Designing a minibinder for a molybdopterin synthase sulfur carrier subunit

The chemical problem here is a mixed surface. Aromatic and aliphatic side chains lie exposed on a few strands, and around them sit loops and short helices carrying charges of both signs. A binder has to cover the greasy part while accommodating the polar rim. Our target is the molybdopterin synthase sulfur carrier subunit from Candidatus Thorarchaeota, and we begin with a 69-residue minibinder. Every structure and every effect on binding you will meet is computed, not measured.

Here is the target: MTPNQEAVFVRFYKRDVWNVQNGARMKVTVKFYATLRDLTGKKVPIEVDLEEGATISKLLNVLYLDLAIKEAMVEDSQKVKPNITILRNGREIKFLDGTETVLSSGDEVSIFPLVAGG

And here is the starting binder: SIVAEKLSFIERLLSQSIEEIDDDMFELMEQLLDELEEPVKREDKETRRRYYELRRRFDRKRREYEAAQ

Co-folded model of the target and the binder:
Amino acid sequence: MTPNQEAVFVRFYKRDVWNVQNGARMKVTVKFYATLRDLTGKKVPIEVDLEEGATISKLLNVLYLDLAIKEAMVEDSQKVKPNITILRNGREIKFLDGTETVLSSGDEVSIFPLVAGG
Amino acid sequence: SIVAEKLSFIERLLSQSIEEIDDDMFELMEQLLDELEEPVKREDKETRRRYYELRRRFDRKRREYEAAQ
């Protein structure tokens, strides 16, 4: 699958692209809030297939296949923008292992574009 | 404590402008506040006062949001 085909496919079949990632062995649910929700259209929450043992960092890389999401969440250094807050099962990942927080099947990840300080 | 962590998160949500918050965020805040109602009773006085203050702020902000719709 070429990067061009992935980009086009993501715009038309967001759920399908995130489920087409080879090696998926567990499912997590992602819910975008506020302006990030608007970028995902009407289908929330979103299921993402991941390899067993994947971290938040790996999940984010899958989500970034949607270039609008990537542009909204990532600054120039490929770091998550400081206004992005991420929860795993209701807890902010900064109180866990940050982006290295390990995910399990059935986890819910919530992503917010909150004003700086978070 | 986990209660204090969640209160801080709720406060950050409440600090967003009406234009930057959506109905799902109010739903989440209400869910969290409801879940904390019992655990907060086992916290110190300052944490309990903070909880009730945040619940009042939540009610006011929700009314503002609904009026702006």

The binder's first helix lies across the target's Leu87, Phe112 and Leu114, while a loop and the second helix reach toward the target's Tyr33 and Arg37. Each mutant is made from the best design so far, which we call the parent, and is compared with it.

Mutant 1. The predicted effect of R12Y on binding is a large reduction. In the parent, the binder's Arg12 hydrogen-bonds to the target's Thr85, forms a salt bridge with Glu92 and rests against Leu114, despite the like charge of Lys94 nearby. With tyrosine, no reliable complex emerges. Presumably a stiff, neutral ring cannot replace arginine's reach and charge.

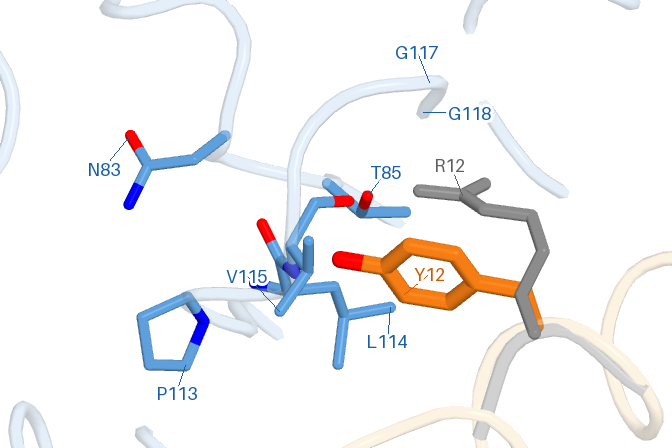
R12Y laid onto the parent's pose near the target's Thr85 and Leu114, with the old side chain gray, the new one orange and target residues blue. Only one of the repeated predictions is pictured each time, with dashes for its possible hydrogen bonds; the text goes by what most predictions agree on, which may be fewer bonds.

Mutant 2. For E5A, predicted binding is far lower. The binder's Glu5 pairs with the target's Arg91 and lies against Phe95, whereas the alanine mutant finds no convincing position on the target. A methyl group may offer too little contact here, though we cannot tell which lost interaction matters.

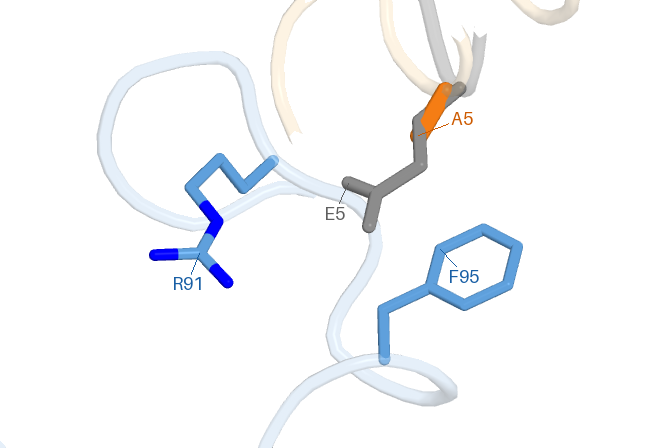
E5A with the target's Arg91 and Phe95.

Mutant 3. L28I comes back with predicted affinity essentially flat, so we keep the parent. The binder's Leu28 touches the target's Phe112, and isoleucine adds Tyr33. Meanwhile the target's Arg37 loses its packing with the binder's Asp22 and its salt bridge with Asp23. Gain and loss may simply cancel.

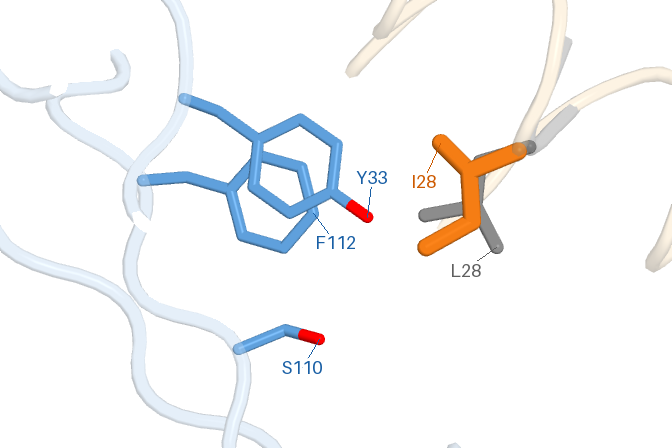
L28I with the target's Tyr33, Ser110 and Phe112.

Mutant 4. Once L13K is made, the binder is expected to grip far more loosely than the parent. The binder's Leu13 sits on the target's Phe112 and Leu114, and with lysine the docking becomes uncertain. The likely trouble is the cost of pulling a charged amine out of water and onto a hydrophobic surface.

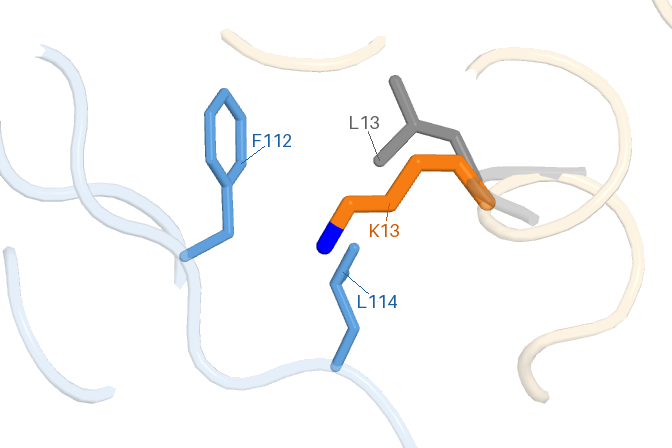
L13K laid onto the parent's pose beside the target's Phe112 and Leu114.

Mutant 5. With Q16F, the modelled association is disfavored relative to the parent. The binder's Gln16 lies against the target's Leu114 and hydrogen-bonds to the backbone of Val115. Phenylalanine touches Ala34 and Val115 but cannot make that bond. The binder's Leu13, Asp22 and Asp23 also lose contacts, so the ring seems to unsettle its neighbors.

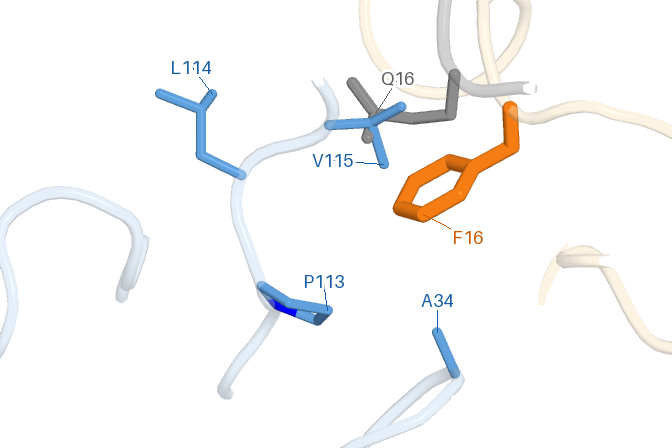
Q16F with the target's Ala34, Leu114 and Val115.

Mutant 6. The computed effect of D23W is a reduction in binding. The binder's Asp23 forms a salt bridge with the target's Arg37, while tryptophan finds no lasting partner. That lost pairing may contribute, but L28I gives it up with no net cost, so it may not be the whole explanation.

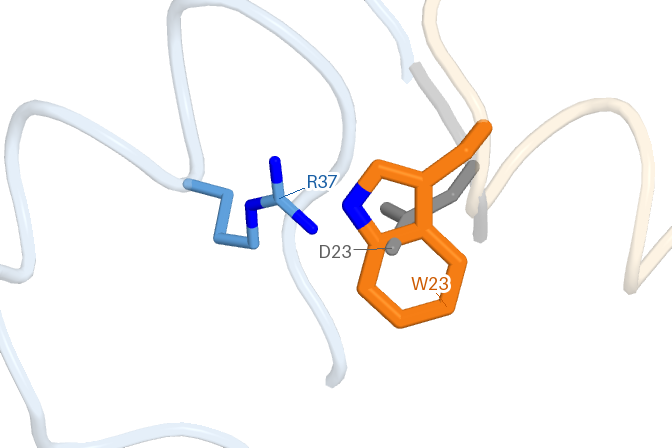
D23W with the target's Arg37.

Mutant 7. For F9M+Q16R+L28N, predicted binding is much lower, and no dependable pose remains. The binder loses the Phe9 ring that covers the target's Thr85, Leu87, Glu92 and Phe112. It also trades the Gln16 amide for a charge and puts a polar group where Leu28 meets the target's Phe112. Any of these could hurt, and we cannot divide the blame.

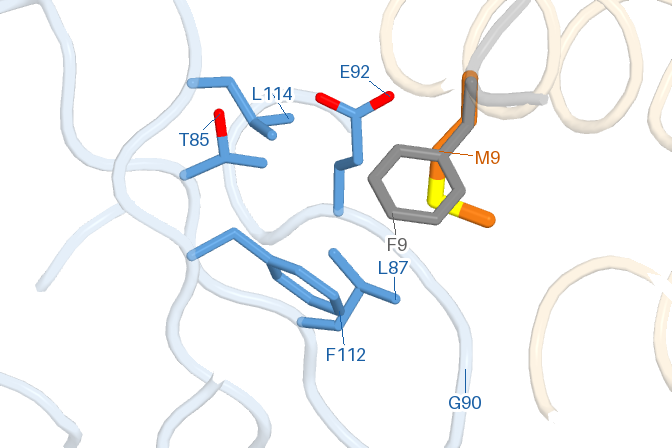
F9M laid onto the parent's pose among the target's Thr85, Leu87, Glu92 and Phe112.

Mutant 8. Q16S registers a drop in predicted affinity. Serine only grazes the target's Leu114, and the glutamine's hydrogen bond to the Val115 backbone is gone. The binder's Asp22, Asp23 and Asp24 each give up a contact as well. A large ring and a small hydroxyl both fall short, which suggests that this position needs length and hydrogen bonding together.

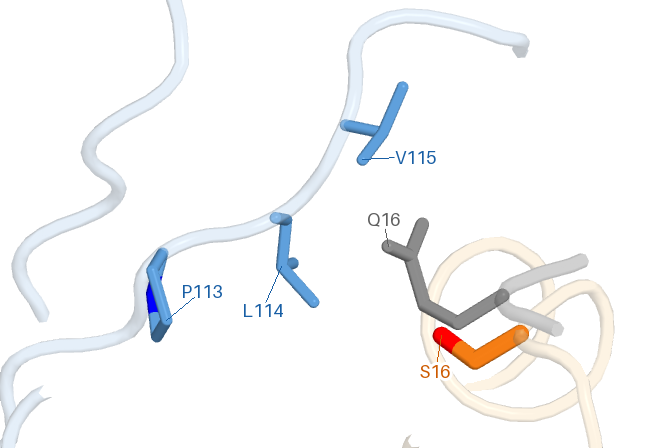
Q16S with the target's Pro113, Leu114 and Val115.

Mutant 9. Make F9Y+E20Y+D22E, and the expected grip is far looser than the parent's. The binder's Phe9 gains a hydroxyl. Its Glu20, which just brushes the target's Ala34 and Val115, becomes aromatic, and its Asp22, which engages Ala34 and Arg37, grows by one carbon. The model cannot place this mutant with confidence, and the result singles out no one edit.

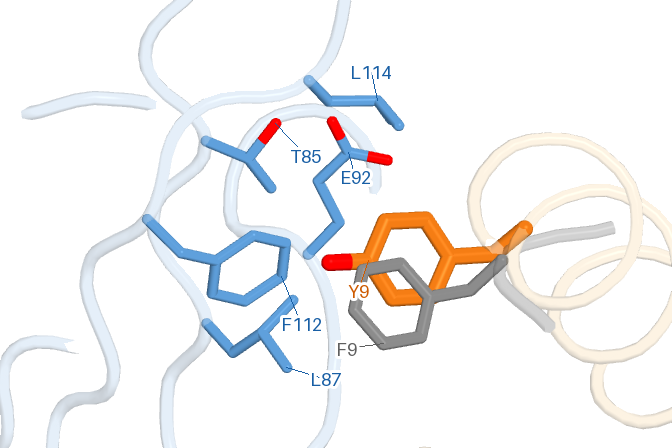
F9Y with the target's Thr85, Leu87, Glu92 and Phe112.

Mutant 10. For the binder carrying K6F, association is predicted to be strongly disfavored. The binder's Lys6 hardly reaches the target's Gly90, while phenylalanine presses on both Gly90 and Leu87. But the whole binder shifts, parting its Glu5 from the target's Phe95, its Arg12 from Thr85 and its Leu13 from Phe112. The ring apparently makes room for itself at the expense of better contacts.

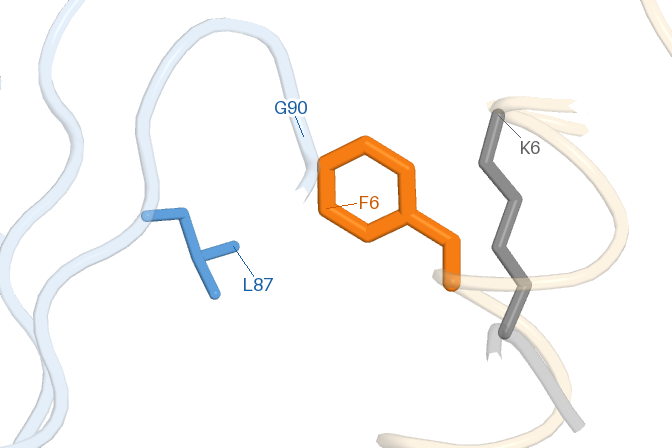
K6F with the target's Leu87 and Gly90.

Mutant 11. The predicted effect of I2E+S15N+L28F is an improvement, and this becomes the parent. The binder's Glu2 lies against the target's Arg91, as isoleucine did, and position 15 has no steady contact before or after. Phe28 extends the leucine's footprint from the target's Phe112 to Tyr33 and Leu87. Elsewhere, the binder's Glu20 settles onto the target's Val115, and its Asp22 stops packing against Arg37. Broader hydrophobic cover is an appealing explanation, but the edits arrive together and none can claim the gain.

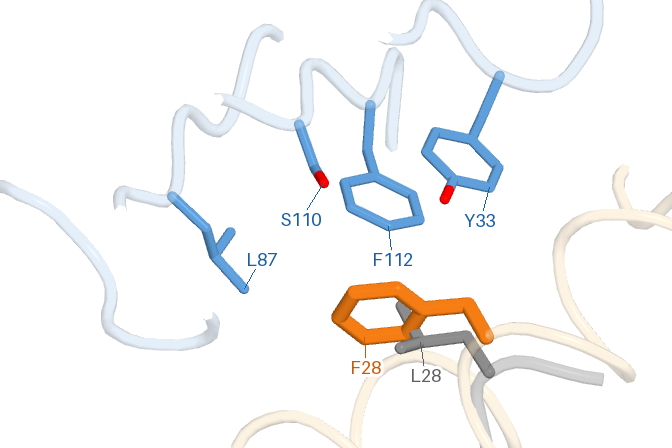
L28F with the target's Tyr33, Leu87 and Phe112.

Mutant 12. For E2H, predicted binding holds steady, and Glu2 stays. Histidine keeps the contact with the target's Arg91 and adds a hydrogen bond, while the binder's Glu20 slips off the target's Val115. This position near the binder's tip seems tolerant, perhaps because water competes for such exposed bonds.

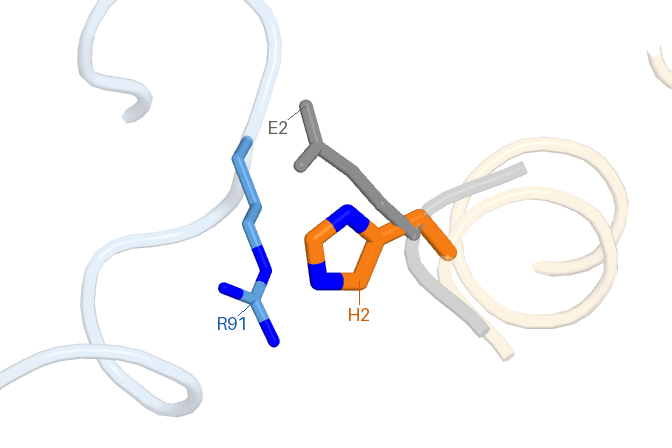
E2H with the target's Arg91.

Mutant 13. F9Y alone sends predicted affinity sharply down. In this parent, the binder's Phe9 covers the target's Thr85, Leu87, Glu92, Phe112 and Leu114, and one added hydroxyl leaves no trustworthy complex. The fit is probably close, with little room for a polar extension. This edit could by itself account for mutant 9, although the parent there is different.

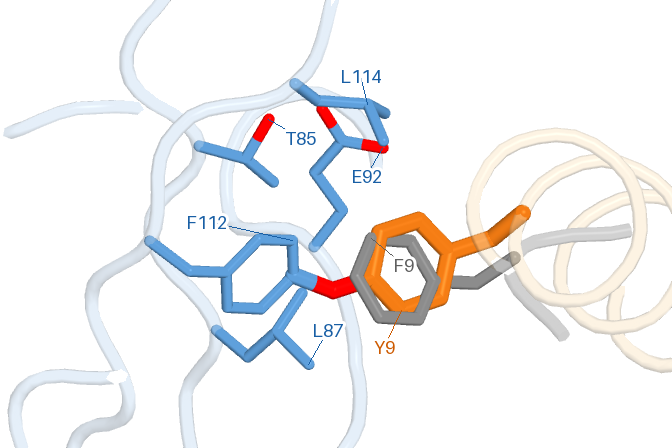
F9Y with the target's Thr85, Leu87, Phe112 and Leu114.

Mutant 14. Once D22R is made, the binder is expected to grip more tightly, and we carry the edit forward. The binder's Asp22 hydrogen-bonds to the target's Ala34 backbone and pairs with Arg37. Arginine instead rests on Ala34 and pairs with the target's Asp38, while the binder's Asp24 takes over the backbone bond. Farther off, the binder's Met25 leaves the target's Tyr33, its Glu2 gains a salt bridge with Arg91, and its Lys6 packs there too. Reversing the charge plausibly helps because an acid-rich stretch of the binder can now serve both of the target's neighboring charges.

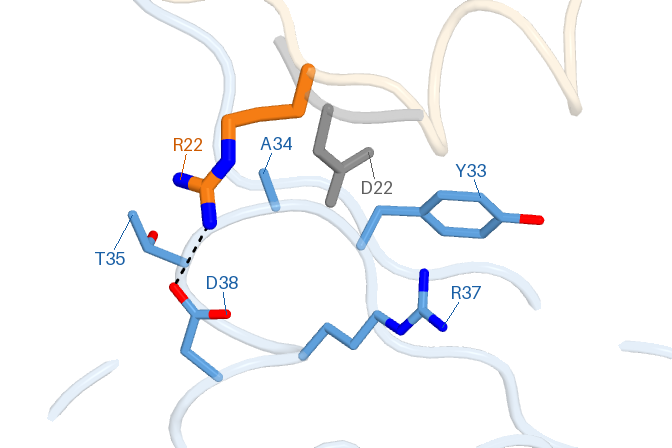
D22R with the target's Ala34, Arg37 and Asp38.

Mutant 15. With E5P, the modelled association is on par with the parent, which we retain. Proline gives up the glutamate's salt bridge to the target's Arg91 and its contact with Phe95, yet still leans on Arg91. So that bridge appears dispensable, at least in this parent. The contacts do not fully explain why proline is tolerated here when alanine costs the starting binder so much.

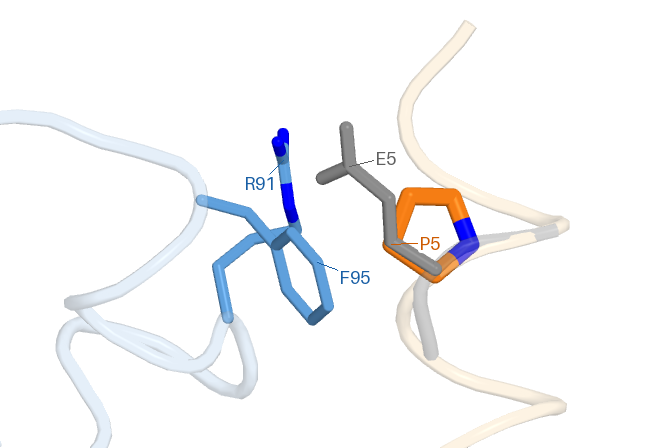
E5P with the target's Arg91 and Phe95.

Mutant 16. The computed effect of E5D is an improvement, giving us a new parent. Aspartate keeps the salt bridge with the target's Arg91 and the contact with Phe95, and also packs against Arg91. The binder's Lys6 gains a hydrogen bond to the target's Asn89 backbone, though its Glu2 loses the bridge to Arg91. The shorter side chain may let this end of the helix seat more snugly.

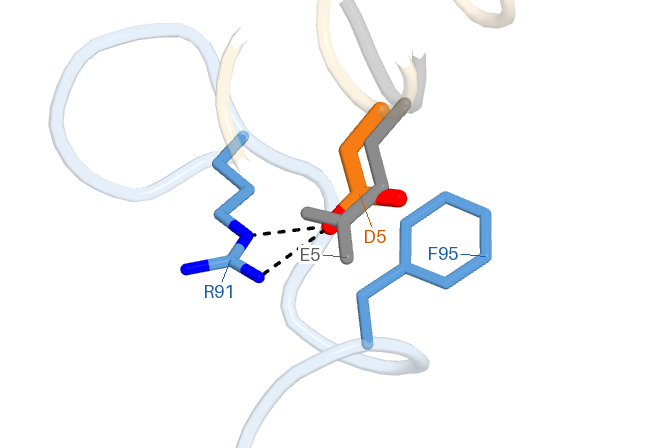
E5D with the target's Arg91 and Phe95.

Mutant 17. For F9L, predicted binding is far lower, so Phe9 stays. Of the broad patch under the ring, leucine reaches only the target's Leu87. The binder's Met25 picks up the target's Ala34, but its Asp5 stops packing on Arg91 and its Lys6 lets go of Asn89 and Gly90. Being hydrophobic is apparently not enough, and the ring's size and flat shape seem to matter.

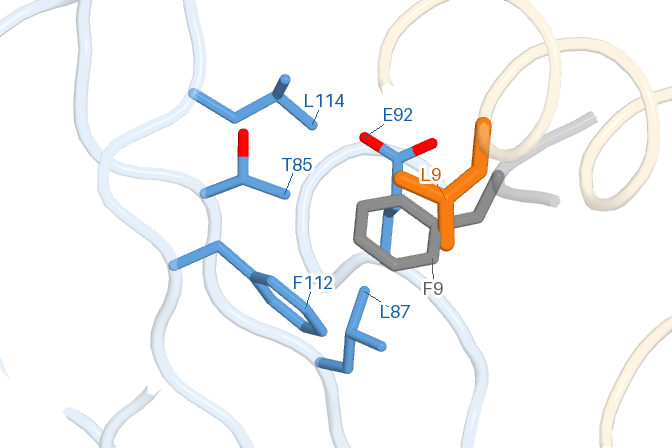
F9L with the target's Thr85, Leu87, Phe112 and Leu114.

The best design is therefore mutant 16, which carries I2E+E5D+S15N+D22R+L28F. It has a confidently modelled interface and is predicted to bind far better than the starting binder.

Here is its sequence: SEVADKLSFIERLLNQSIEEIRDDMFEFMEQLLDELEEPVKREDKETRRRYYELRRRFDRKRREYEAAQ

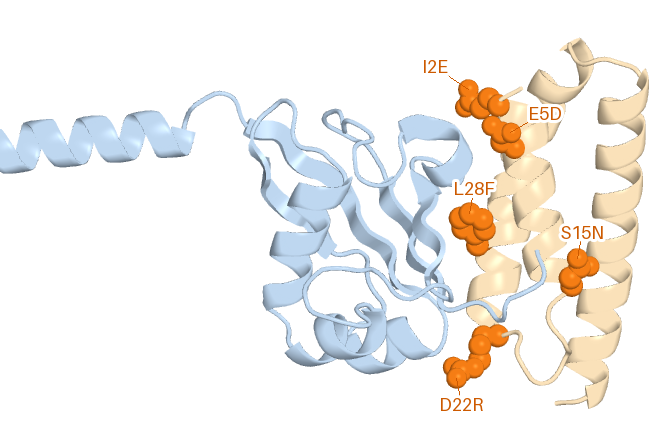
The final complex, with the target pale blue, the binder pale orange and the side chains that differ from the start as orange spheres.

So what does this target want? At the center, the predictions favor hydrophobic cover for its Leu87, Phe112 and Leu114, supplied by the binder's Phe9 and Leu13. Met25 and Phe28 extend that cover, although Phe28 is supported only as part of a combined edit. Around the center, they favor polar side chains of the right length: Arg12 for the target's Thr85 and Glu92, Gln16 for its Val115 backbone, and Asp5 for its Arg91. On the far rim, the binder's Arg22 and Asp24 match the target's Asp38 and Arg37, while position 2 allows some freedom.

The predictions argue against tyrosine or leucine at the binder's position 9, lysine at 13, alanine at 5 and serine at 16. They also disfavor the aromatic rings tried at 6, 12, 16 and 23. Above all, they favor new contacts that leave the central fit undisturbed.